# A helical minibinder against a phage tail protein

The surface this binder covers is largely helical, with exposed tryptophans and aliphatic side chains set among polar and charged groups. It belongs to a phage tail protein from Enterobacterales, possibly a single domain of it. All structures and binding effects described here come from computational prediction, not from laboratory measurement.

Target sequence: MAKKDLRSLAIAPRAGFRHKTVVVPEWDGATVILREASSGAWLRWREVAVKGEANPDETVKASIEDQITNNILADVTLFVDVLLDESGLQAFSNEDIPLVAESYGPVHARLLKEALDLSKQDIETAEKK

Starting binder: SELERKAQRLYLRIAELQDFADEILRENRDRDLSDEALVREIASRITERFGGEADDPDDFRIQVNRAIAQVFLYRRERERQ

The binder's first helix lies against target Trp42 and Trp45, and its third runs along target Ile64, Gln67, Ile68 and Asn71. Each variant carries substitutions in the binder and is compared with the parent sequence, the best design up to that point.

## p.Ala43Glu/p.Phe72Ile/p.Tyr74Thr

Modelled in complex with the target, this variant is seemingly a stronger binder and becomes the parent sequence. Binder positions 43 and 74 make no lasting target contact before or after, and Ile72, in the third helix, rests on target Ile64 as phenylalanine did. Binder Lys6 no longer sits near the like-charged target Arg46, but binder Gln70 loses its hydrogen bond to target Asn71. The contacts offer no clear explanation.

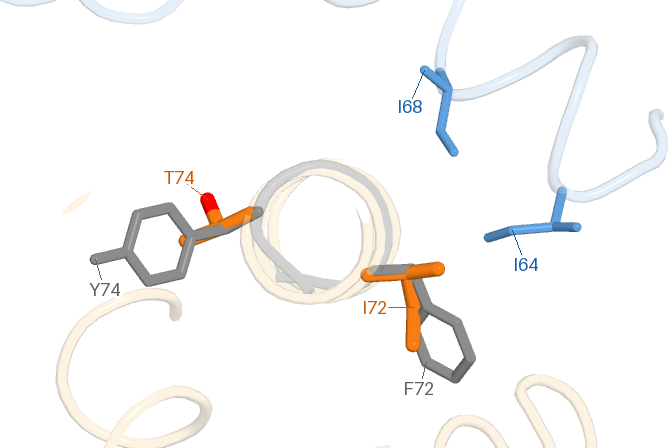
The p.Phe72Ile/p.Tyr74Thr sites with target Ile64 and Ile68, showing old side chains in gray, new ones in orange and target residues in blue. Throughout, dashed lines are the polar contacts of just the one model drawn; a bond that most other predictions lack is treated as absent in the text.

## p.Glu4Ala/p.Arg66Ser

The predicted consequence for complex formation is no appreciable difference, so the parent sequence stays. Binder Ala4 still touches target Ser39 but gives up glutamate's hydrogen bond to it and the contact with target Trp42. Binder Ser66 retains the hydrogen bonding to target Asn71, suggesting that arginine's length is dispensable.

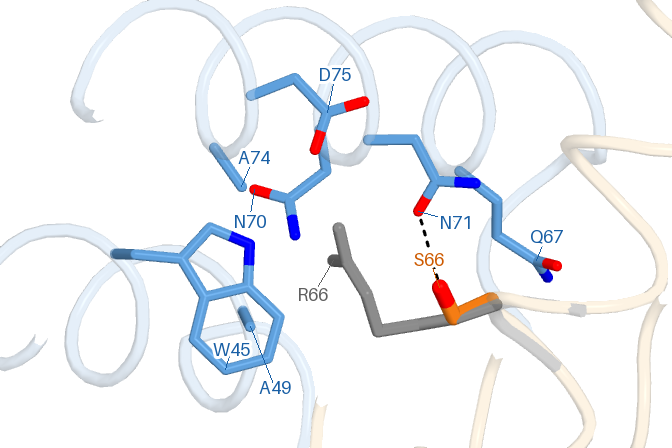
The p.Arg66Ser site with target Trp45, Ala49 and Asn71.

## p.Arg76Met/p.Glu77Asp

This variant's predicted engagement with the target fades sharply. Late in the binder's third helix, neutral Met76 cannot keep the salt bridge to target Glu65, and the shorter Asp77 leaves target Pro106. Either loss may contribute.

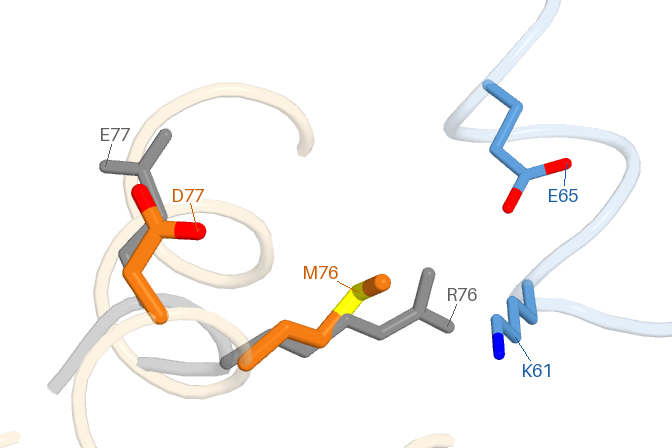
The p.Arg76Met/p.Glu77Asp sites with target Lys61 and Glu65, the old binder overlaid on the new pose.

## p.Arg66Gln/p.Gln70Met

In the modelled complex, this variant appears a much weaker binder. Binder Gln66 keeps the backbone hydrogen bond to target Asn71 but loses the other hydrogen bond that both arginine and serine make. Binder Met70 lies against the same asparagine, which Gln70 only grazed. Poorer polar pairing around this amide is a plausible cause.

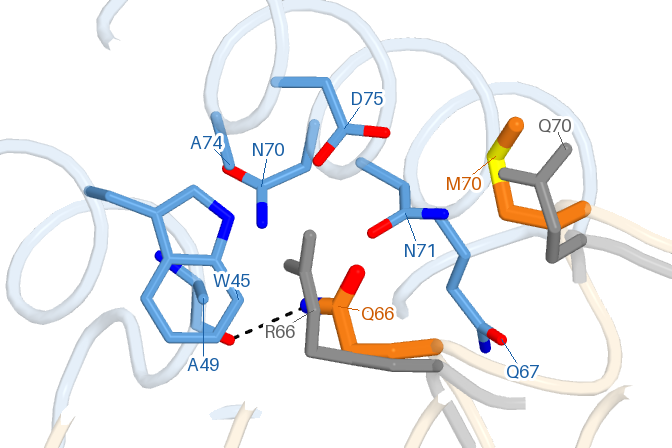
The p.Arg66Gln/p.Gln70Met sites with target Ala49, Asn71 and Asp75.

## p.Leu12Tyr/p.Ala69Ser

The computed effect on complex formation is a large loss. Binder Tyr12 adds contacts with target Lys120 and Ile123, while Ser69 occupies alanine's place against target Gln67 and Ile68. A hydroxyl may suit that partly nonpolar spot poorly, and binder Leu3, Ala7 and Leu73 also lose contacts.

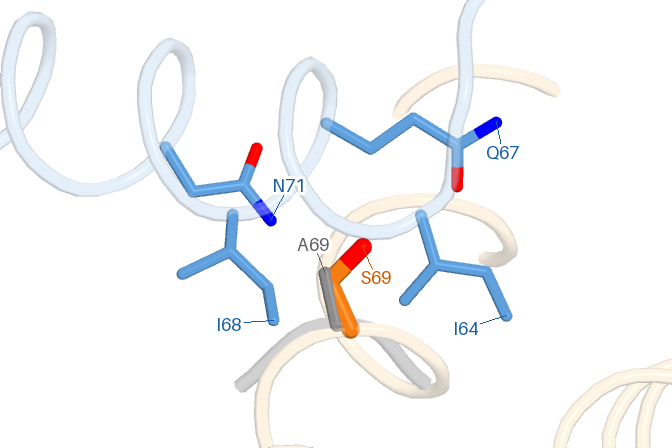
The p.Ala69Ser site with target Gln67 and Ile68.

## p.Val39Ile/p.Arg66His/p.Arg76Gln

Engagement with the target is expected to fall steeply. Binder His66 touches target Asn71 without hydrogen bonding, Gln76 forfeits the salt bridge to target Glu65, and Ile39, in the second helix, loses valine's faint contact with target Ile64. The histidine result is consistent with a need for hydrogen bonds at position 66, though it is not isolated.

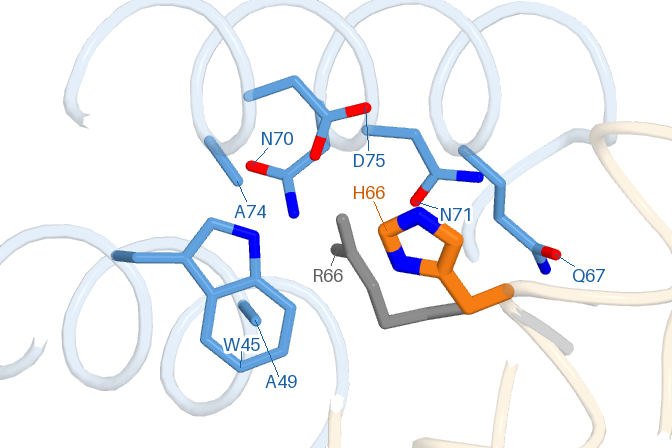
The p.Arg66His site with target Trp45, Ala49 and Asn71.

## p.Arg66Ser/p.Leu73Trp

This variant is modelled as a stronger binder and becomes the parent sequence. Binder Ser66 again preserves the hydrogen bonds to target Asn71. Binder Trp73 keeps leucine's contacts with target Ile68 and Ile72 and extends to target Gly105, Pro106 and Ala109. The broad indole ring, covering more nonpolar surface, is the likelier source of the gain, since serine appeared earlier in a neutral pair.

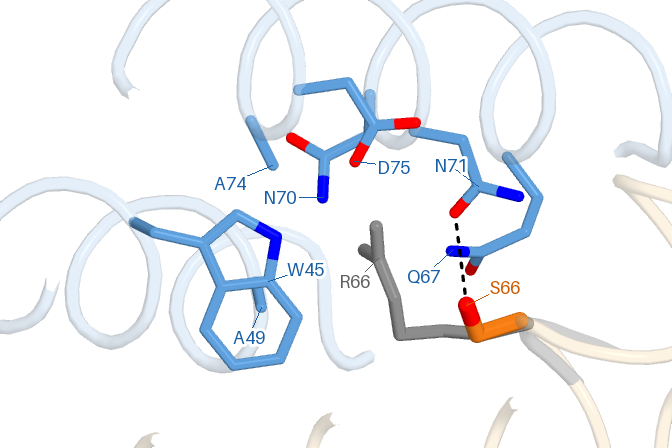
The p.Arg66Ser site with target Ala49, Gln67 and Asn71.

## p.Tyr11Lys/p.Arg76Gln

The predicted result for complex formation is a loss. In the binder's first helix, Tyr11 spans target Trp42, Trp45 and Leu116, whereas lysine reaches only Trp42. A flexible, charged chain is probably a poor replacement for a ring in this hydrophobic cluster. Binder Gln76 also drops the salt bridge to target Glu65.

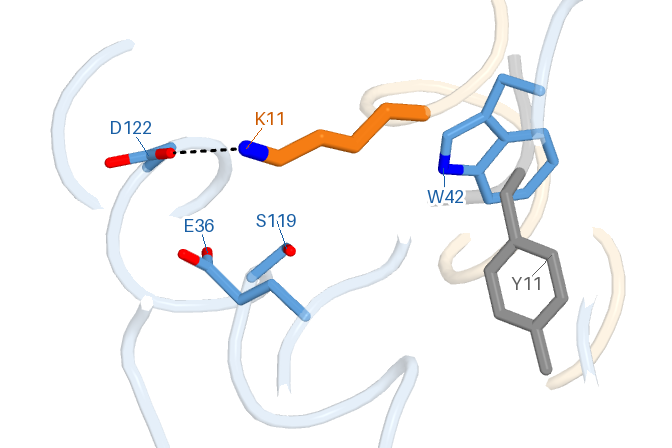
The p.Tyr11Lys site with target Glu36 and Trp42, the old binder overlaid on the new pose.

## p.Ile68Val/p.Ala69Ser

This variant's modelled engagement weakens. Binder Val68 brushes target Ile64 as isoleucine did, and Ser69 retains alanine's neighbours. Binder Ser66 loses its backbone hydrogen bond to target Asn71, while Gln70 gains a bond to that residue. This second setback with Ser69 suggests that alanine fits better.

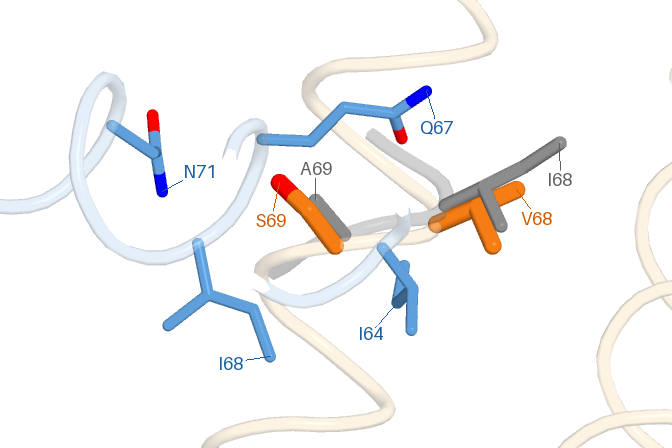
The p.Ile68Val/p.Ala69Ser sites with target Ile64, Gln67 and Ile68.

## p.Asn65Arg/p.Ile68His

Modelled with the target, this variant seems a far weaker binder. Binder Arg65 leaves target Gln67 for a salt bridge with target Glu53, and His68 hydrogen bonds to target Gln67. These polar gains do not explain the result, although binder Trp73 slipping off target Ile72 hints at disturbed packing.

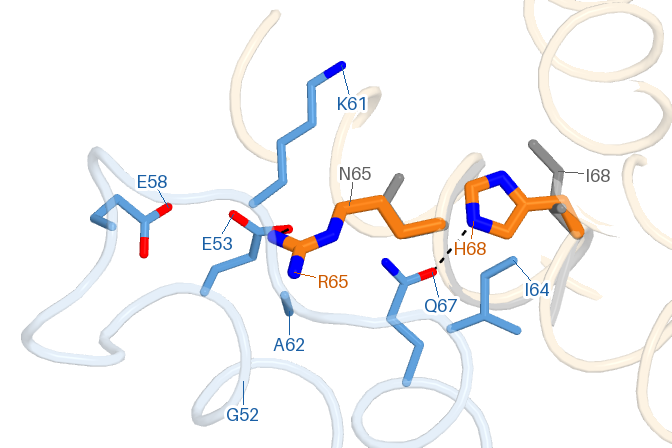
The p.Asn65Arg/p.Ile68His sites with target Glu53, Ile64 and Gln67.

## p.Lys6Arg/p.Leu12Ala

The computed consequence for complex formation is essentially nil, and the parent sequence stands. Binder Arg6, like lysine, places a positive charge near target Arg46. Binder Ala12 gives up leucine's contact with target Ile123, which therefore seems peripheral.

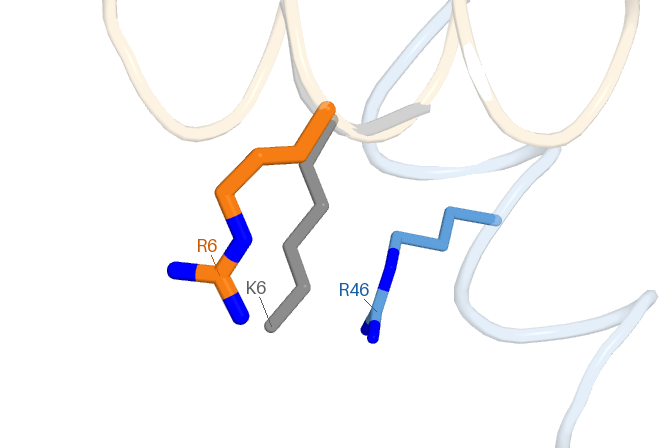
The p.Lys6Arg site with target Arg46.

## p.Leu12Val/p.Val39Thr/p.Arg76Lys

Predicted engagement with the target declines. Binder Val12 loses target Ile123, and Thr39 skims target Ile64 as valine did. Binder Lys76 keeps the positive charge but not the salt bridge to target Glu65. Branched valine and threonine also form helices less readily than leucine, but the cause remains unresolved.

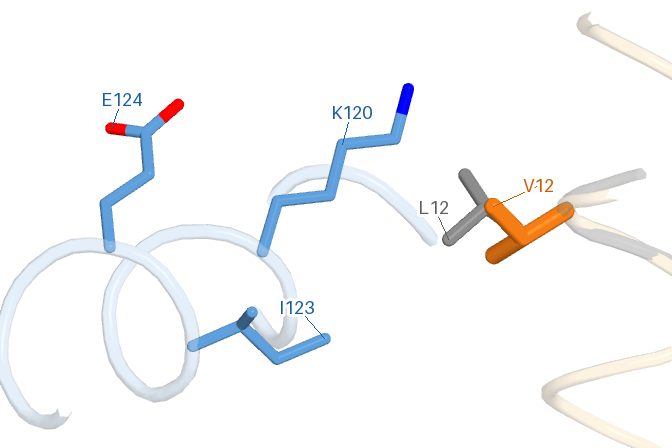
The p.Leu12Val site with target Lys120, Ile123 and Glu124.

## p.Leu10Met/p.Leu12Val/p.Ala69Val

This variant is modelled as a weaker binder. Binder Met10 adds target Val50 to its Trp45 contact, and Val12 stays on target Ile123. Binder Val69 additionally reaches target Asn71, while nearby binder Asn65 and Ile72 lose their partners. The extra bulk may push the third helix away.

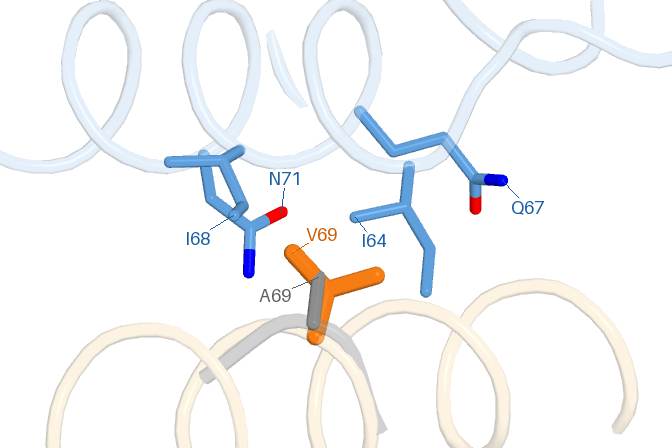
The p.Ala69Val site with target Gln67, Ile68 and Asn71.

## p.Glu4Ala/p.Leu10Phe/p.Ile68Val

The predicted consequence for complex formation is a gain, and this variant becomes the parent sequence. Binder Phe10 spans target Trp45 and Val50, where leucine met only the tryptophan. Binder Ala4 retains just its contact with target Ser39, and Val68 remains marginal. Aromatic packing is a plausible explanation, although no variant tests phenylalanine alone.

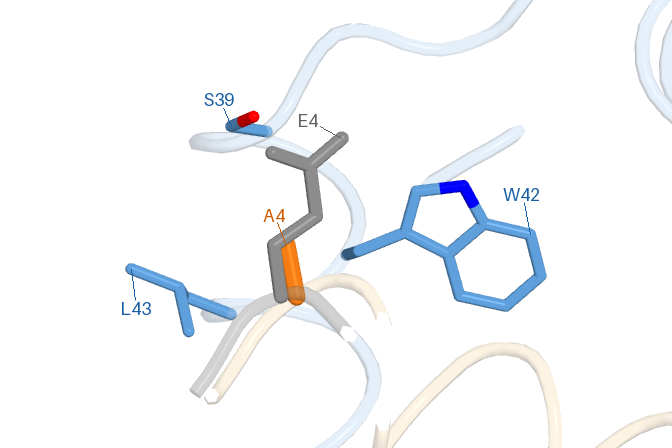
The p.Glu4Ala site with target Ser39, Trp42 and Leu43.

## p.Ser1Thr/p.Ala7Ile/p.Ile62Leu

This variant's computed engagement drops markedly. Binder Ala7 nestles among target Trp42, Trp45 and Arg46, but isoleucine touches only Trp42, and binder Phe10 loses target Val50. The larger side chain probably prevents close approach. Binder Leu62 gains firmer contact with target Ala49, Val50 and Glu53, while terminal Thr1 loses a slight touch on target Ser39.

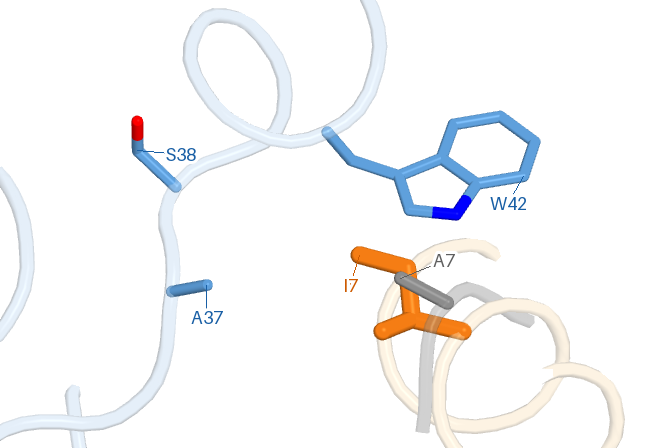
The p.Ala7Ile site with target Ala37, Ser38 and Trp42, the old binder overlaid on the new pose.

## p.Leu3Ala/p.Gln8Asn/p.Phe10Leu

In the model, this variant seems a weaker binder. Every substitution shrinks a side chain in the binder's first helix: Ala3 scarcely reaches target Leu43, Asn8 loses target Ile123, and Leu10 trades target Val50 for Arg46. Reduced coverage of nonpolar surface could account for the decline.

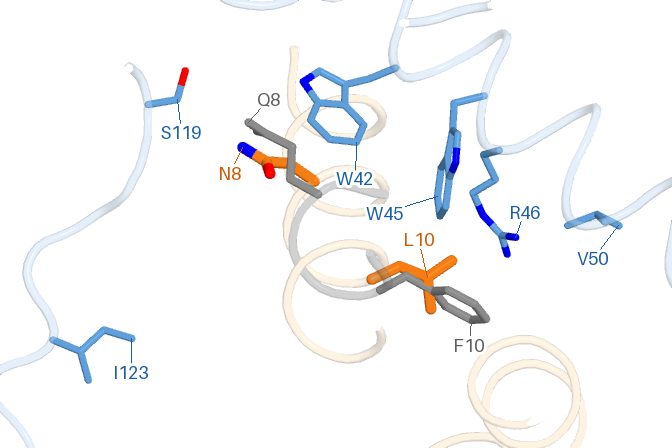
The p.Gln8Asn/p.Phe10Leu sites with target Trp42, Trp45, Val50 and Ile123.

## p.Leu3Val/p.Ile62Leu/p.Arg76Gln

Complex formation is predicted to be about the same, so the parent sequence is kept. Binder Val3 holds target Leu43 and adds Arg46, while Leu62 is marginal. Binder Gln76 again lacks the salt bridge to target Glu65. Unless the other substitutions compensate, that bridge matters less than the earlier losses suggest.

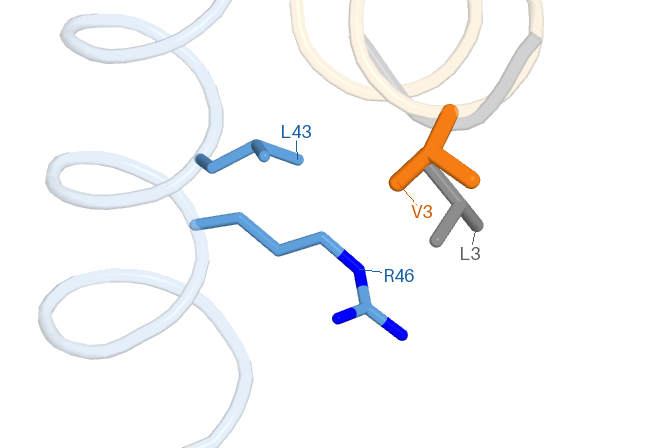
The p.Leu3Val site with target Leu43 and Arg46.

## p.Gln8Val/p.Ile62Val/p.Gln70Leu

Engagement with the target is expected to fade substantially. Binder Val8 keeps target Trp42 but misses Ile123, while Val62 and Leu70 only graze the target. Binder Ala7, Phe10 and Ser66 also lose interactions, suggesting that both contacting helices sit less well.

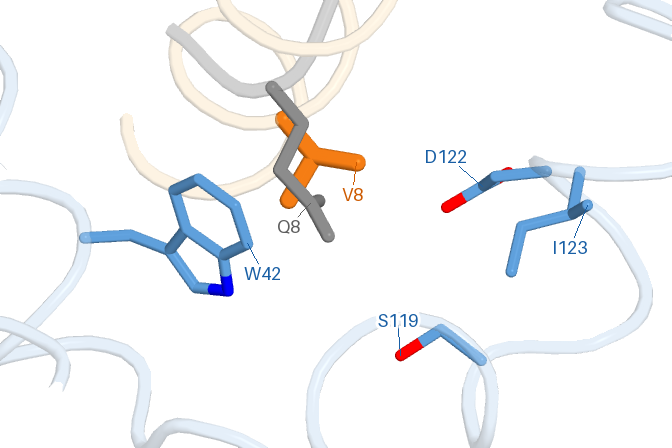
The p.Gln8Val site with target Trp42 and Ile123.

## p.Gln8Arg/p.Ala69Arg

This variant is modelled as a much weaker binder, and its pose shifts. Binder Arg8 abandons target Trp42 and Ile123, pairing with target Glu36 near the like-charged target Arg18. Binder Arg69 hydrogen bonds to target Gln67 and still meets target Ile68. Long, charged chains seem hard to accommodate here, as binder Ala7, Phe10 and Ile72 all lose contacts.

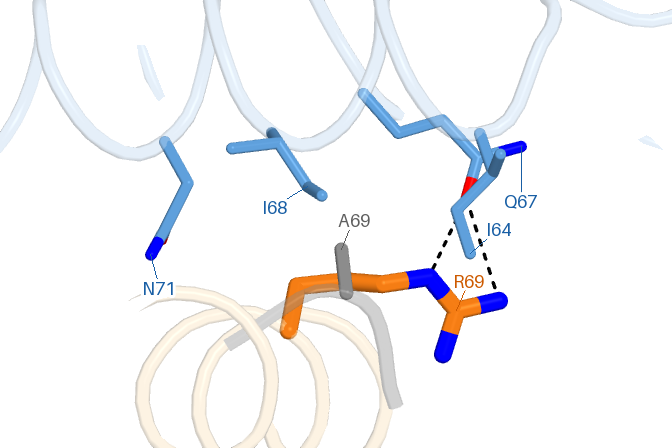
The p.Ala69Arg site with target Gln67, Ile68 and Asn71.

## The resulting design

The best design overall is the p.Glu4Ala/p.Leu10Phe/p.Ile68Val variant, which inherits p.Ala43Glu/p.Phe72Ile/p.Tyr74Thr and p.Arg66Ser/p.Leu73Trp. It is predicted to bind far better than the starting binder.

Final binder: SELARKAQRFYLRIAELQDFADEILRENRDRDLSDEALVREIESRITERFGGEADDPDDFRIQVNSAVAQVIWTRRERERQ

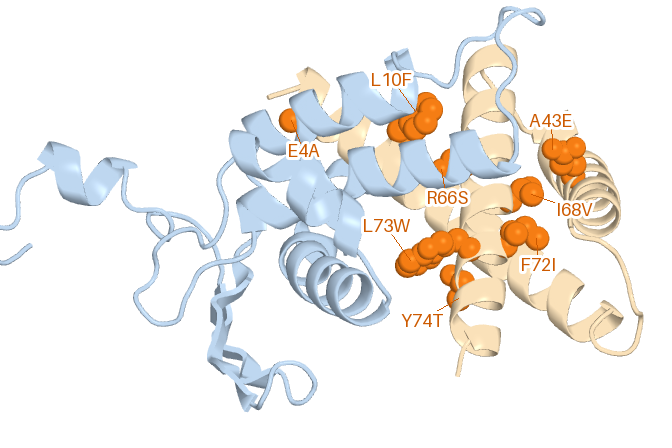
The whole final complex, with the target in pale blue, the binder in pale orange and side chains that differ from the start as orange spheres.

## What this target asks of a binder

The predictions favor aromatic side chains on the target's hydrophobic patches: binder Phe10 and Tyr11 around target Trp42, Trp45, Val50 and Leu116, and binder Trp73 between target Ile68, Ile72 and Pro106. They favor alanine at binder positions 7 and 69, where the helices appear to approach closely.

Binder position 8 does best as glutamine, spanning target Trp42 and Ile123. Position 66 suits serine or arginine, which preserve the hydrogen bonding to target Asn71. Aliphatic residues at binder positions 3 and 72 cover target Leu43 and Ile64. Binder Arg76 opposite target Glu65 is reasonable to keep, though apparently not essential.

Because substitutions came in groups, these preferences are inferences. The models argue against bulk at binder positions 7 and 69, serine at 69, lysine at 11, nonpolar replacements for Gln70, and new salt bridges gained at the expense of existing packing.